# Side-chain swaps in an antibody against a fatty-acyl-CoA synthase

The surface covered by this antibody lay mostly near the C-terminal end of the target sequence, taken from a Terrabacteria group fatty-acyl-CoA synthase. There, short helical stretches and their neighboring loops presented a mixture of nonpolar, aromatic and charged side chains.

Target sequence: MIITGGENVYSPEVERVLAEHPDVADVAVIGVPDDRWGESVKAVVQPVDGHSLDPDDLVAYARRRLAGYKVPRSIDVVAEMPRNATGKILKKVLRHPYWPDRAI

Starting antibody Fv: VH: QVQLVQSGAEVKKPGSSVKVSCKASGGSFSSYPYHWVRQAPGQGLEWMGIIFPYVGYTYYNQRFKGRVTITADESTSTAYMELSSLRSEDTAVYYCARSGERLMSSSVIDVWGQGTLVTVSS VL: DIVMTQTPLSLSVTPGQPASISCRSSQSLLIPLGRNLLHWYLQKPGQSPQLLIYEASNRASGVPDRFSGSGSGTDFTLKISRVEAEDVGVYYCMQGLQMPYTFGQGTKLEIK

Modelled complex:
Amino acid sequence: MIITGGENVYSPEVERVLAEHPDVADVAVIGVPDDRWGESVKAVVQPVDGHSLDPDDLVAYARRRLAGYKVPRSIDVVAEMPRNATGKILKKVLRHPYWPDRAI
Amino acid sequence: QVQLVQSGAEVKKPGSSVKVSCKASGGSFSSYPYHWVRQAPGQGLEWMGIIFPYVGYTYYNQRFKGRVTITADESTSTAYMELSSLRSEDTAVYYCARSGERLMSSSVIDVWGQGTLVTVSS
Amino acid sequence: DIVMTQTPLSLSVTPGQPASISCRSSQSLLIPLGRNLLHWYLQKPGQSPQLLIYEASNRASGVPDRFSGSGSGTDFTLKISRVEAEDVGVYYCMQGLQMPYTFGQGTKLEIK
Repeated sequence: MIITGGENVYSPEVERVLAEHPDVADVAVIGVPDDRWGESVKAVVQPVDGHSLDPDDLVAYARRRLAGYKVPRSIDVVAEMPRNATGKILKKVLRHPYWPDRAI
Repeated sequence: QVQLVQSGAEVKKPGSSVKVSCKASGGSFSSYPYHWVRQAPGQGLEWMGIIFPYVGYTYYNQRFKGRVTITADESTSTAYMELSSLRSEDTAVYYCARSGERLMSSSVIDVWGQGTLVTVSS
Repeated sequence: DIVMTQTPLSLSVTPGQPASISCRSSQSLLIPLGRNLLHWYLQKPGQSPQLLIYEASNRASGVPDRFSGSGSGTDFTLKISRVEAEDVGVYYCMQGLQMPYTFGQGTKLEIK
């Protein structure tokens, strides 16, 4: 769960909405540090093979389907998601550059 | 604070493998990722890969084309890097490294091992 | 991969004079909170690298205040206000934003 501006954001809710986008193959939603909000919502997305994905289009897509505070404030497009042996996306690896290791 | 102590220098023949160890002391082992960085004589630093021990995730620089394997043994607080199919160009000092503890991104490399010279010669 | 380009690659400085090293990344290293995931290292002769500056402008513990870092986005600078003999070595910038992490080519600092 992400706390942005004192509001709770349930990352699976945001993930389900973004995963419906036709150019999104996979998505993970994480919190990152933010000087105004404490945390802000970031989506990490893997495009469908051979597709391009415009972060601004994905934000607009999310705005039509989610309350404003749940909309990602930033989007990272990645070629490959970090996963464990069972296929679970490792959010701690995605958070690694943004947080001290103790916080992840 | 945390110290990283590496295994000693090695001389290897082309086509063989080398496995370098990196023992962590003075802190929690599994809470931190461990980086491997090499430096050929007279050359710059080259990042090889990283392991996140407690989640079991590794990422390898594609430059090594599947020749590098990074592992960790939590019971001995030791990270390992194995490089296979050695060539003369693999002659280098190999460093293990990790982040420090406070107020820094975990991508900040702060603590370095002493380095392990691996010489590949016929 | 994010390419890190340092200039100059070699620098010869009279003791007591300032020195300046530039590092440019092929894409922005800026993240929220105005943070830049750009780090500077010094490798003294015969030693392991040591952290000098983290996140563009923060001095690591024990680093003298004559070292300073600045810049944002893609352009970063390390400055030494008064070079001393102990500052001899090779300086590297490194981006910590995206794997594979990458270093600049290094800048060798020598005393005239």

All structures and outcomes here were computed rather than measured, so they are plausible but untested predictions. Residues are numbered sequentially along each chain, without an antibody numbering scheme. Each candidate was made from, and compared with, the best design so far, called the reference.

## Heavy-chain Tyr57Val

The Tyr57Val candidate was predicted to bind far less strongly than the starting design. In CDR-H2, the tyrosine had rested against target Pro82, Leu90 and Val93. No reliable pose emerged with valine, which was probably too short to span that nonpolar patch.

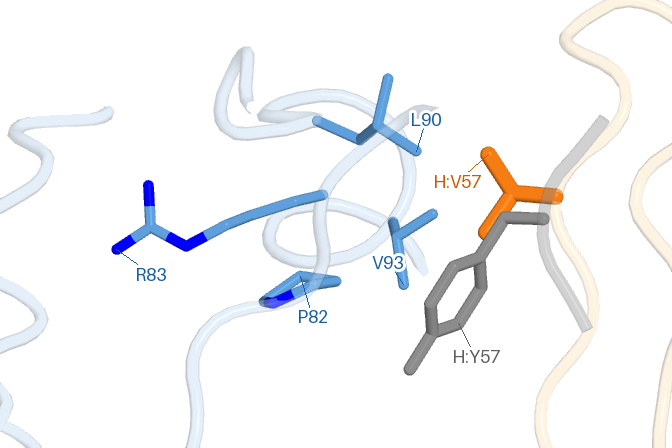
Heavy-chain Tyr57Val is overlaid on the reference pose, with the old side chain gray, the new one orange, and target Pro82, Arg83, Leu90 and Val93 blue. In every panel, a dashed line is a polar contact in that particular model; the discussion ignores those that don't recur across predictions.

## Heavy-chain Val108Ala

Relative to the reference, Val108Ala seemed to favor complex formation in the model. Neither side chain at this CDR-H3 position touched the target steadily, but nearby contacts shifted. Heavy-chain Ser106 settled against target Pro97 and took over the hydrogen bond to its backbone from heavy-chain Ser105, giving up one to the backbone of target His96. Heavy-chain Pro33 also lost contact with that histidine. The smaller side chain may have let the loop sit differently. This candidate became the reference.

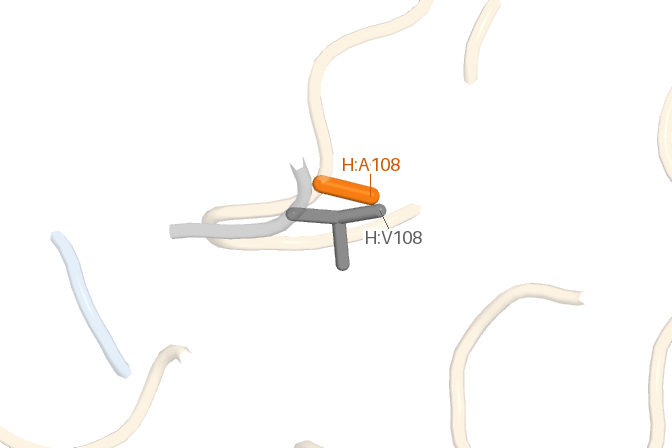
Heavy-chain Val108Ala is shown with no target residue near enough to draw.

## Light-chain Leu37Glu

Leu37Glu greatly weakened predicted binding. The CDR-L1 leucine had lain against target Pro97, and the glutamate candidate could not be placed with confidence. Burying a carboxylate against a proline ring would probably cost hydration without supplying a polar partner.

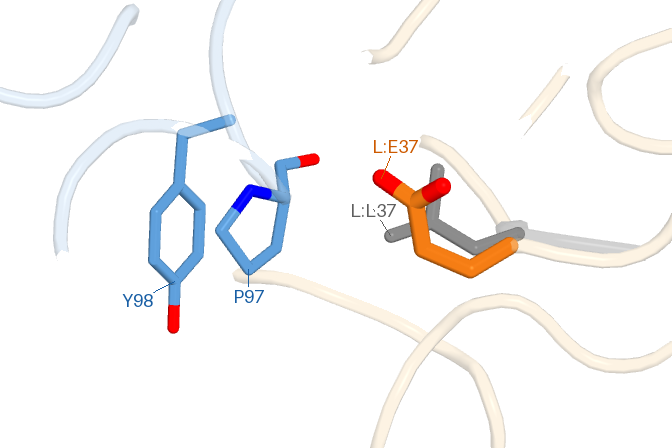
Light-chain Leu37Glu is overlaid on the reference pose beside target Pro97 and Tyr98.

## Heavy-chain Phe52His

With Phe52His, computed affinity for the target worsened sharply. The CDR-H2 phenylalanine had contacted target Val93, His96 and Ile104, whereas histidine gave no dependable pose. Although also aromatic, histidine is smaller and more polar, which may have suited this largely nonpolar site poorly.

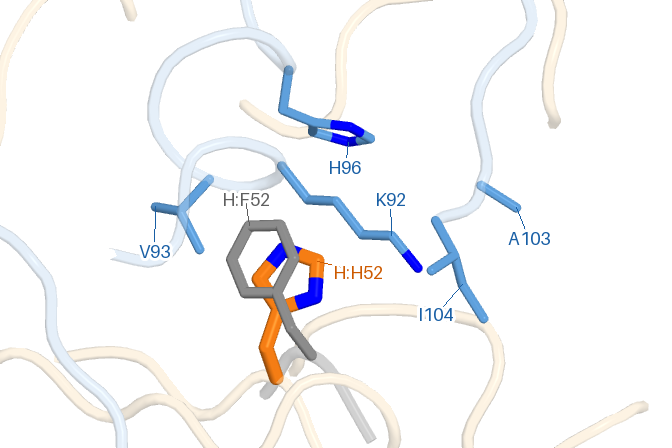
Heavy-chain Phe52His is shown among target Lys92, Val93, His96, Ala103 and Ile104.

## Heavy-chain Ser107Thr

Ser107Thr was predicted to be favorable for binding. The CDR-H3 serine had only grazed target His96, while threonine packed against target Pro97. Heavy-chain Pro33 and Ser106 regained contact with target His96, including the serine's hydrogen bond to its backbone, and let go of target Asp101 and Pro97, respectively. Threonine's extra methyl group plausibly offered the proline a better packing surface. The swap was carried forward.

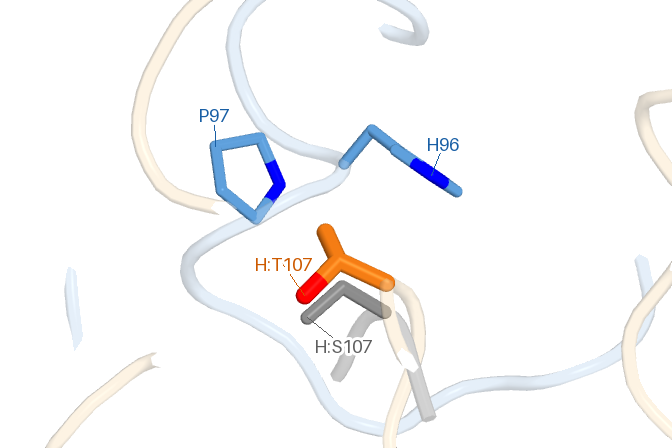
Heavy-chain Ser107Thr is shown beside target His96 and Pro97.

## Heavy-chain Ser31Met

What Ser31Met did to modelled binding was reduce it. The CDR-H1 serine had brushed target Arg102, Ala103 and Ile104. Methionine only skimmed target Asp101, and neighboring heavy-chain Tyr32 lost its contact with target Arg102. The longer side chain apparently disturbed this edge without adding useful packing.

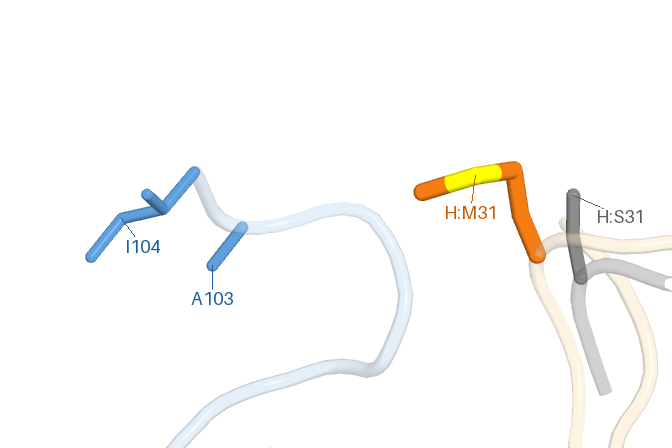
Heavy-chain Ser31Met is shown near target Ala103 and Ile104.

## Heavy-chain Phe52Glu

The Phe52Glu candidate was expected to bind much less strongly. Phenylalanine had covered target Val93 and His96 in the reference, and the glutamate complex was too uncertain to interpret. Together with the histidine result, this suggested a need for a large nonpolar surface here.

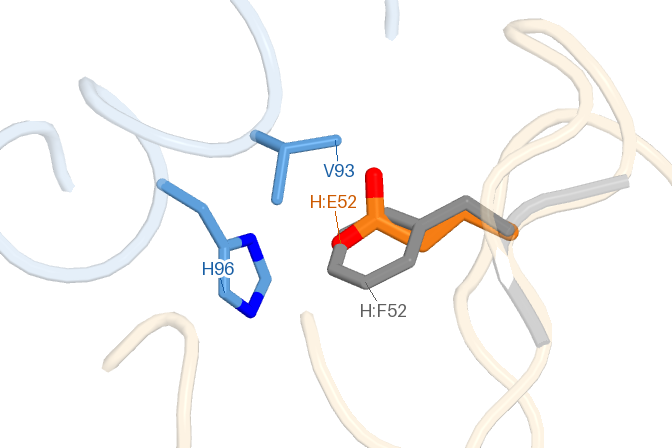
Heavy-chain Phe52Glu is overlaid on the reference pose beside target Val93 and His96.

## Heavy-chain Leu103Trp and light-chain Pro32Arg

Together, heavy-chain Leu103Trp and light-chain Pro32Arg seemed to strongly disfavor complex formation in the model. The CDR-H3 leucine had scarcely reached target Arg102, while the CDR-L1 proline had nestled against target Pro33 and Tyr98. No trustworthy pose resulted. Both swaps added bulk and one removed a rigid proline, but this candidate alone could not separate their effects.

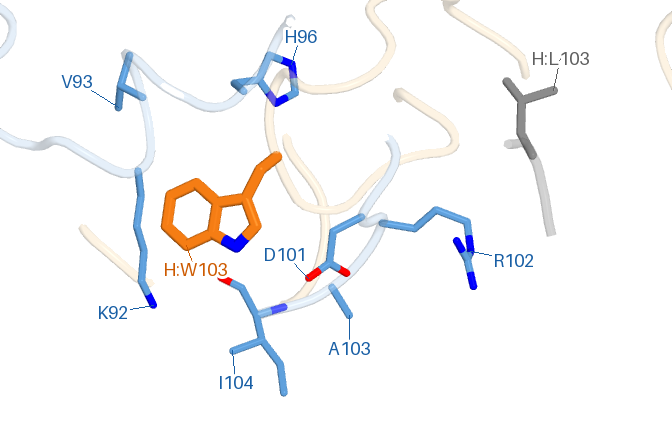
Heavy-chain Leu103Trp is overlaid on the reference pose, with target residues including His96, Asp101 and Arg102.

## Heavy-chain Ser106Leu

Ser106Leu severely weakened predicted binding. This CDR-H3 serine had sat against target His96 and hydrogen-bonded to it through both backbone and side chain. Leucine lost those interactions and leaned on target Asp101 instead. Being larger and lacking a hydroxyl, it probably could not reproduce the close polar fit.

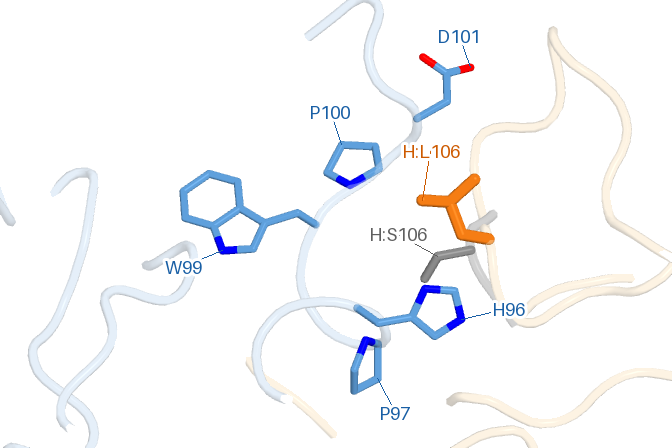
Heavy-chain Ser106Leu is shown with target His96, Pro97, Trp99, Pro100 and Asp101.

## Heavy-chain Thr107Gly

After Thr107Gly, computed affinity fell steeply. Threonine had packed against target Pro97, and glycine left the pose uncertain. Removing the side chain likely sacrificed that packing and loosened CDR-H3, consistent with the earlier preference for threonine over serine.

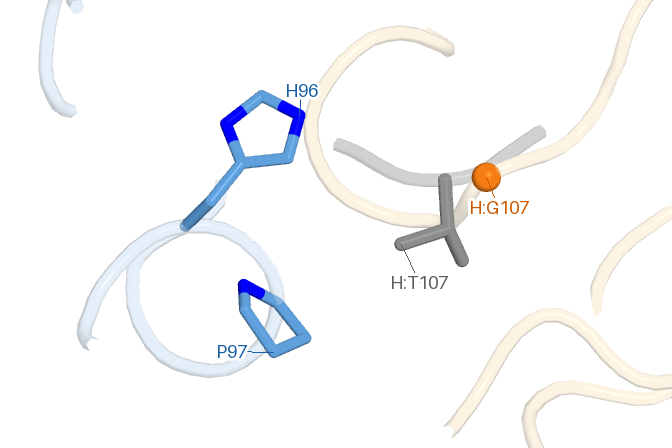
Heavy-chain Thr107Gly is shown beside target His96 and Pro97.

## Heavy-chain Leu103Trp

On its own, Leu103Trp was predicted to be unfavorable for binding. Tryptophan pressed against target Arg102, which leucine had only grazed, so the contacts did not explain the decline. The loss was milder than for the earlier pair, suggesting that light-chain Pro32Arg had added to the damage there.

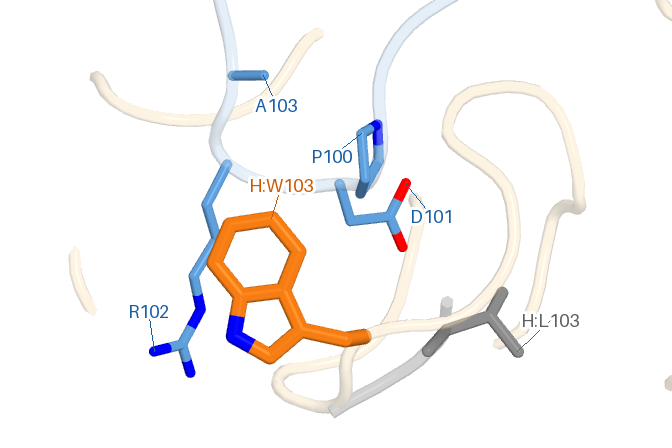
Heavy-chain Leu103Trp is shown near target Pro100, Asp101, Arg102 and Ala103, with the reference overlaid on the new pose.

## Heavy-chain Tyr32Arg and light-chain Tyr101Ile

The joint effect of heavy-chain Tyr32Arg and light-chain Tyr101Ile was to improve modelled binding. In CDR-H1, tyrosine had rested on target Arg102, whereas arginine lay against target Asp101 and formed a salt bridge with it. In CDR-L3, tyrosine had lightly touched target His96, and isoleucine made no lasting contact. Light-chain Arg35 also gained packing against target Pro100. Charge pairing was an appealing explanation, but neither swap was tried alone. Both entered the reference.

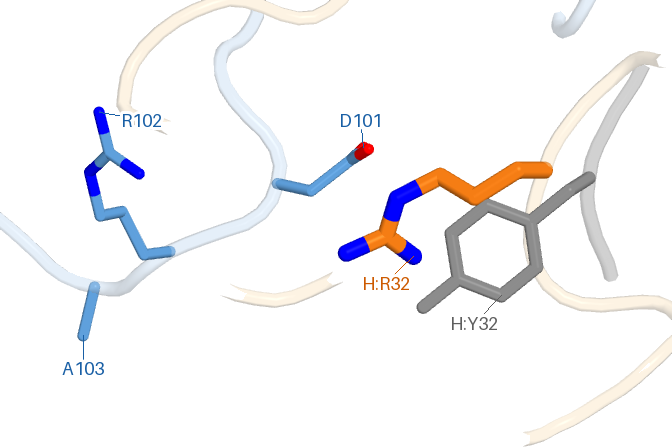
Heavy-chain Tyr32Arg is shown with target Asp101, Arg102 and Ala103.

## Light-chain Leu33Lys

The Leu33Lys candidate was predicted to bind less strongly. The CDR-L1 leucine had lain across target Pro33, Asp34 and Asp35. Lysine lost the contact with target Asp34 and formed no salt bridge with either aspartate. Despite the nearby negative charges, leucine's shape appeared more useful than a positive charge.

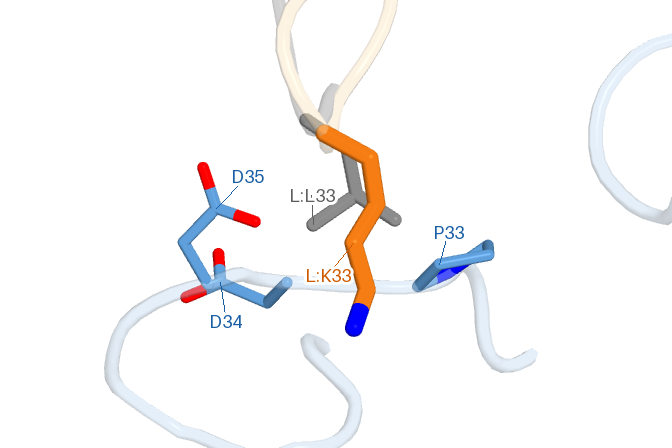
Light-chain Leu33Lys is shown beside target Pro33, Asp34 and Asp35.

## Heavy-chain Pro33Ser and Val55Trp

Compared with the reference, Pro33Ser plus Val55Trp was computed to heavily disfavor complex formation. The CDR-H1 proline had met target His96, and the CDR-H2 valine had met target Leu90. The candidate had no convincing pose. Lost proline packing, crowding by tryptophan, or both could have been responsible.

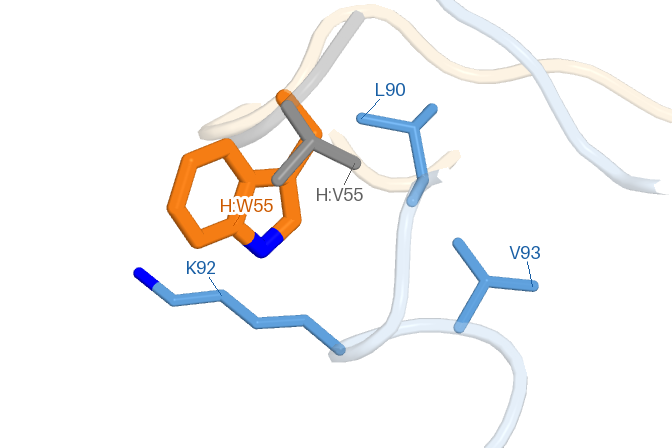
Heavy-chain Val55Trp is overlaid on the reference pose near target Leu90, Lys92 and Val93.

## Heavy-chain Met104Glu

Met104Glu had essentially no effect on predicted binding. The CDR-H3 methionine had packed against target Arg102, while glutamate merely brushed target Pro100 and did not pair with the arginine. The methionine contact may therefore have contributed little. The reference kept methionine.

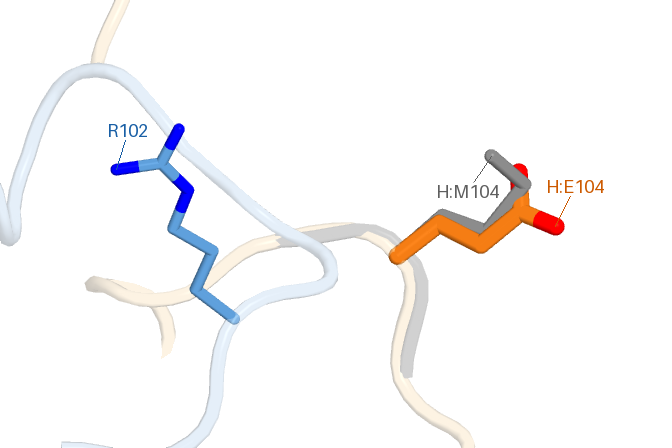
Heavy-chain Met104Glu is shown near target Arg102.

## Heavy-chain Val55Trp and Ser99Asp

With Val55Trp and Ser99Asp, expected affinity worsened greatly. The valine had contacted target Leu90, and the CDR-H3 serine had just reached target Asp101. The new complex could not be modelled reliably. The added aspartate might have repelled target Asp101, or tryptophan might have been too bulky. Both candidates containing Val55Trp fared badly, but that swap was never isolated.

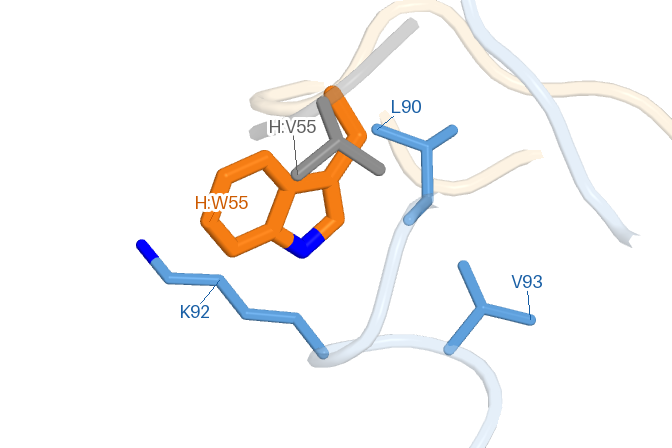
Heavy-chain Val55Trp is overlaid on the reference pose beside target Leu90, Lys92 and Val93.

## The resulting design

The best design carried heavy-chain Tyr32Arg, Ser107Thr and Val108Ala with light-chain Tyr101Ile. Its predicted binding was far better than that of the start, and its interface was modelled with moderate confidence.

Final sequence: VH: QVQLVQSGAEVKKPGSSVKVSCKASGGSFSSRPYHWVRQAPGQGLEWMGIIFPYVGYTYYNQRFKGRVTITADESTSTAYMELSSLRSEDTAVYYCARSGERLMSSTAIDVWGQGTLVTVSS VL: DIVMTQTPLSLSVTPGQPASISCRSSQSLLIPLGRNLLHWYLQKPGQSPQLLIYEASNRASGVPDRFSGSGSGTDFTLKISRVEAEDVGVYYCMQGLQMPITFGQGTKLEIK

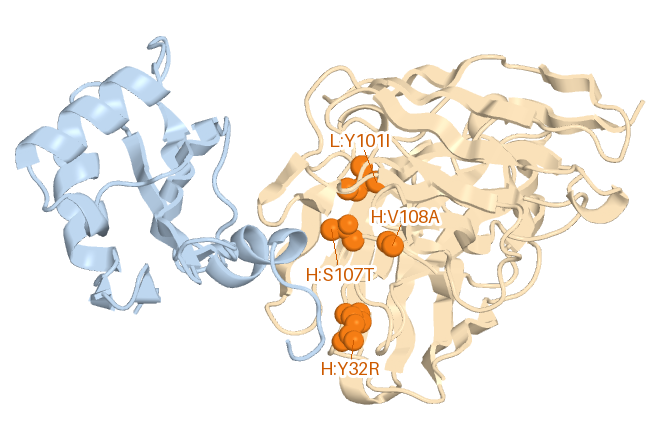
The whole final complex shows the target in pale blue and the antibody in pale orange, with side chains that differ from the start as orange spheres.

## What this target wants from a binder

The predictions favored nonpolar cover over target Pro82, Leu90, Val93 and His96, supplied by large aromatic rings at heavy-chain positions 52 and 57, with valine retained at 55. In CDR-H3, they favored compact residues: serine at 106 to hydrogen-bond with target His96, threonine at 107 against target Pro97, and alanine at 108, which probably acted indirectly.

On the light chain, they favored leucine at 33 across target Pro33 to Asp35, leucine at 37 against target Pro97, and probably proline at 32 beside target Tyr98. Arginine at heavy-chain 32, paired with target Asp101, was favored in combination with isoleucine at light-chain 101.

Heavy-chain position 104 tolerated glutamate, but the predictions argued against charged replacements for the nonpolar contacts at heavy-chain 52 and light-chain 33 and 37. They also discouraged extra bulk at heavy-chain 31, 103 and 106, and glycine at heavy-chain 107.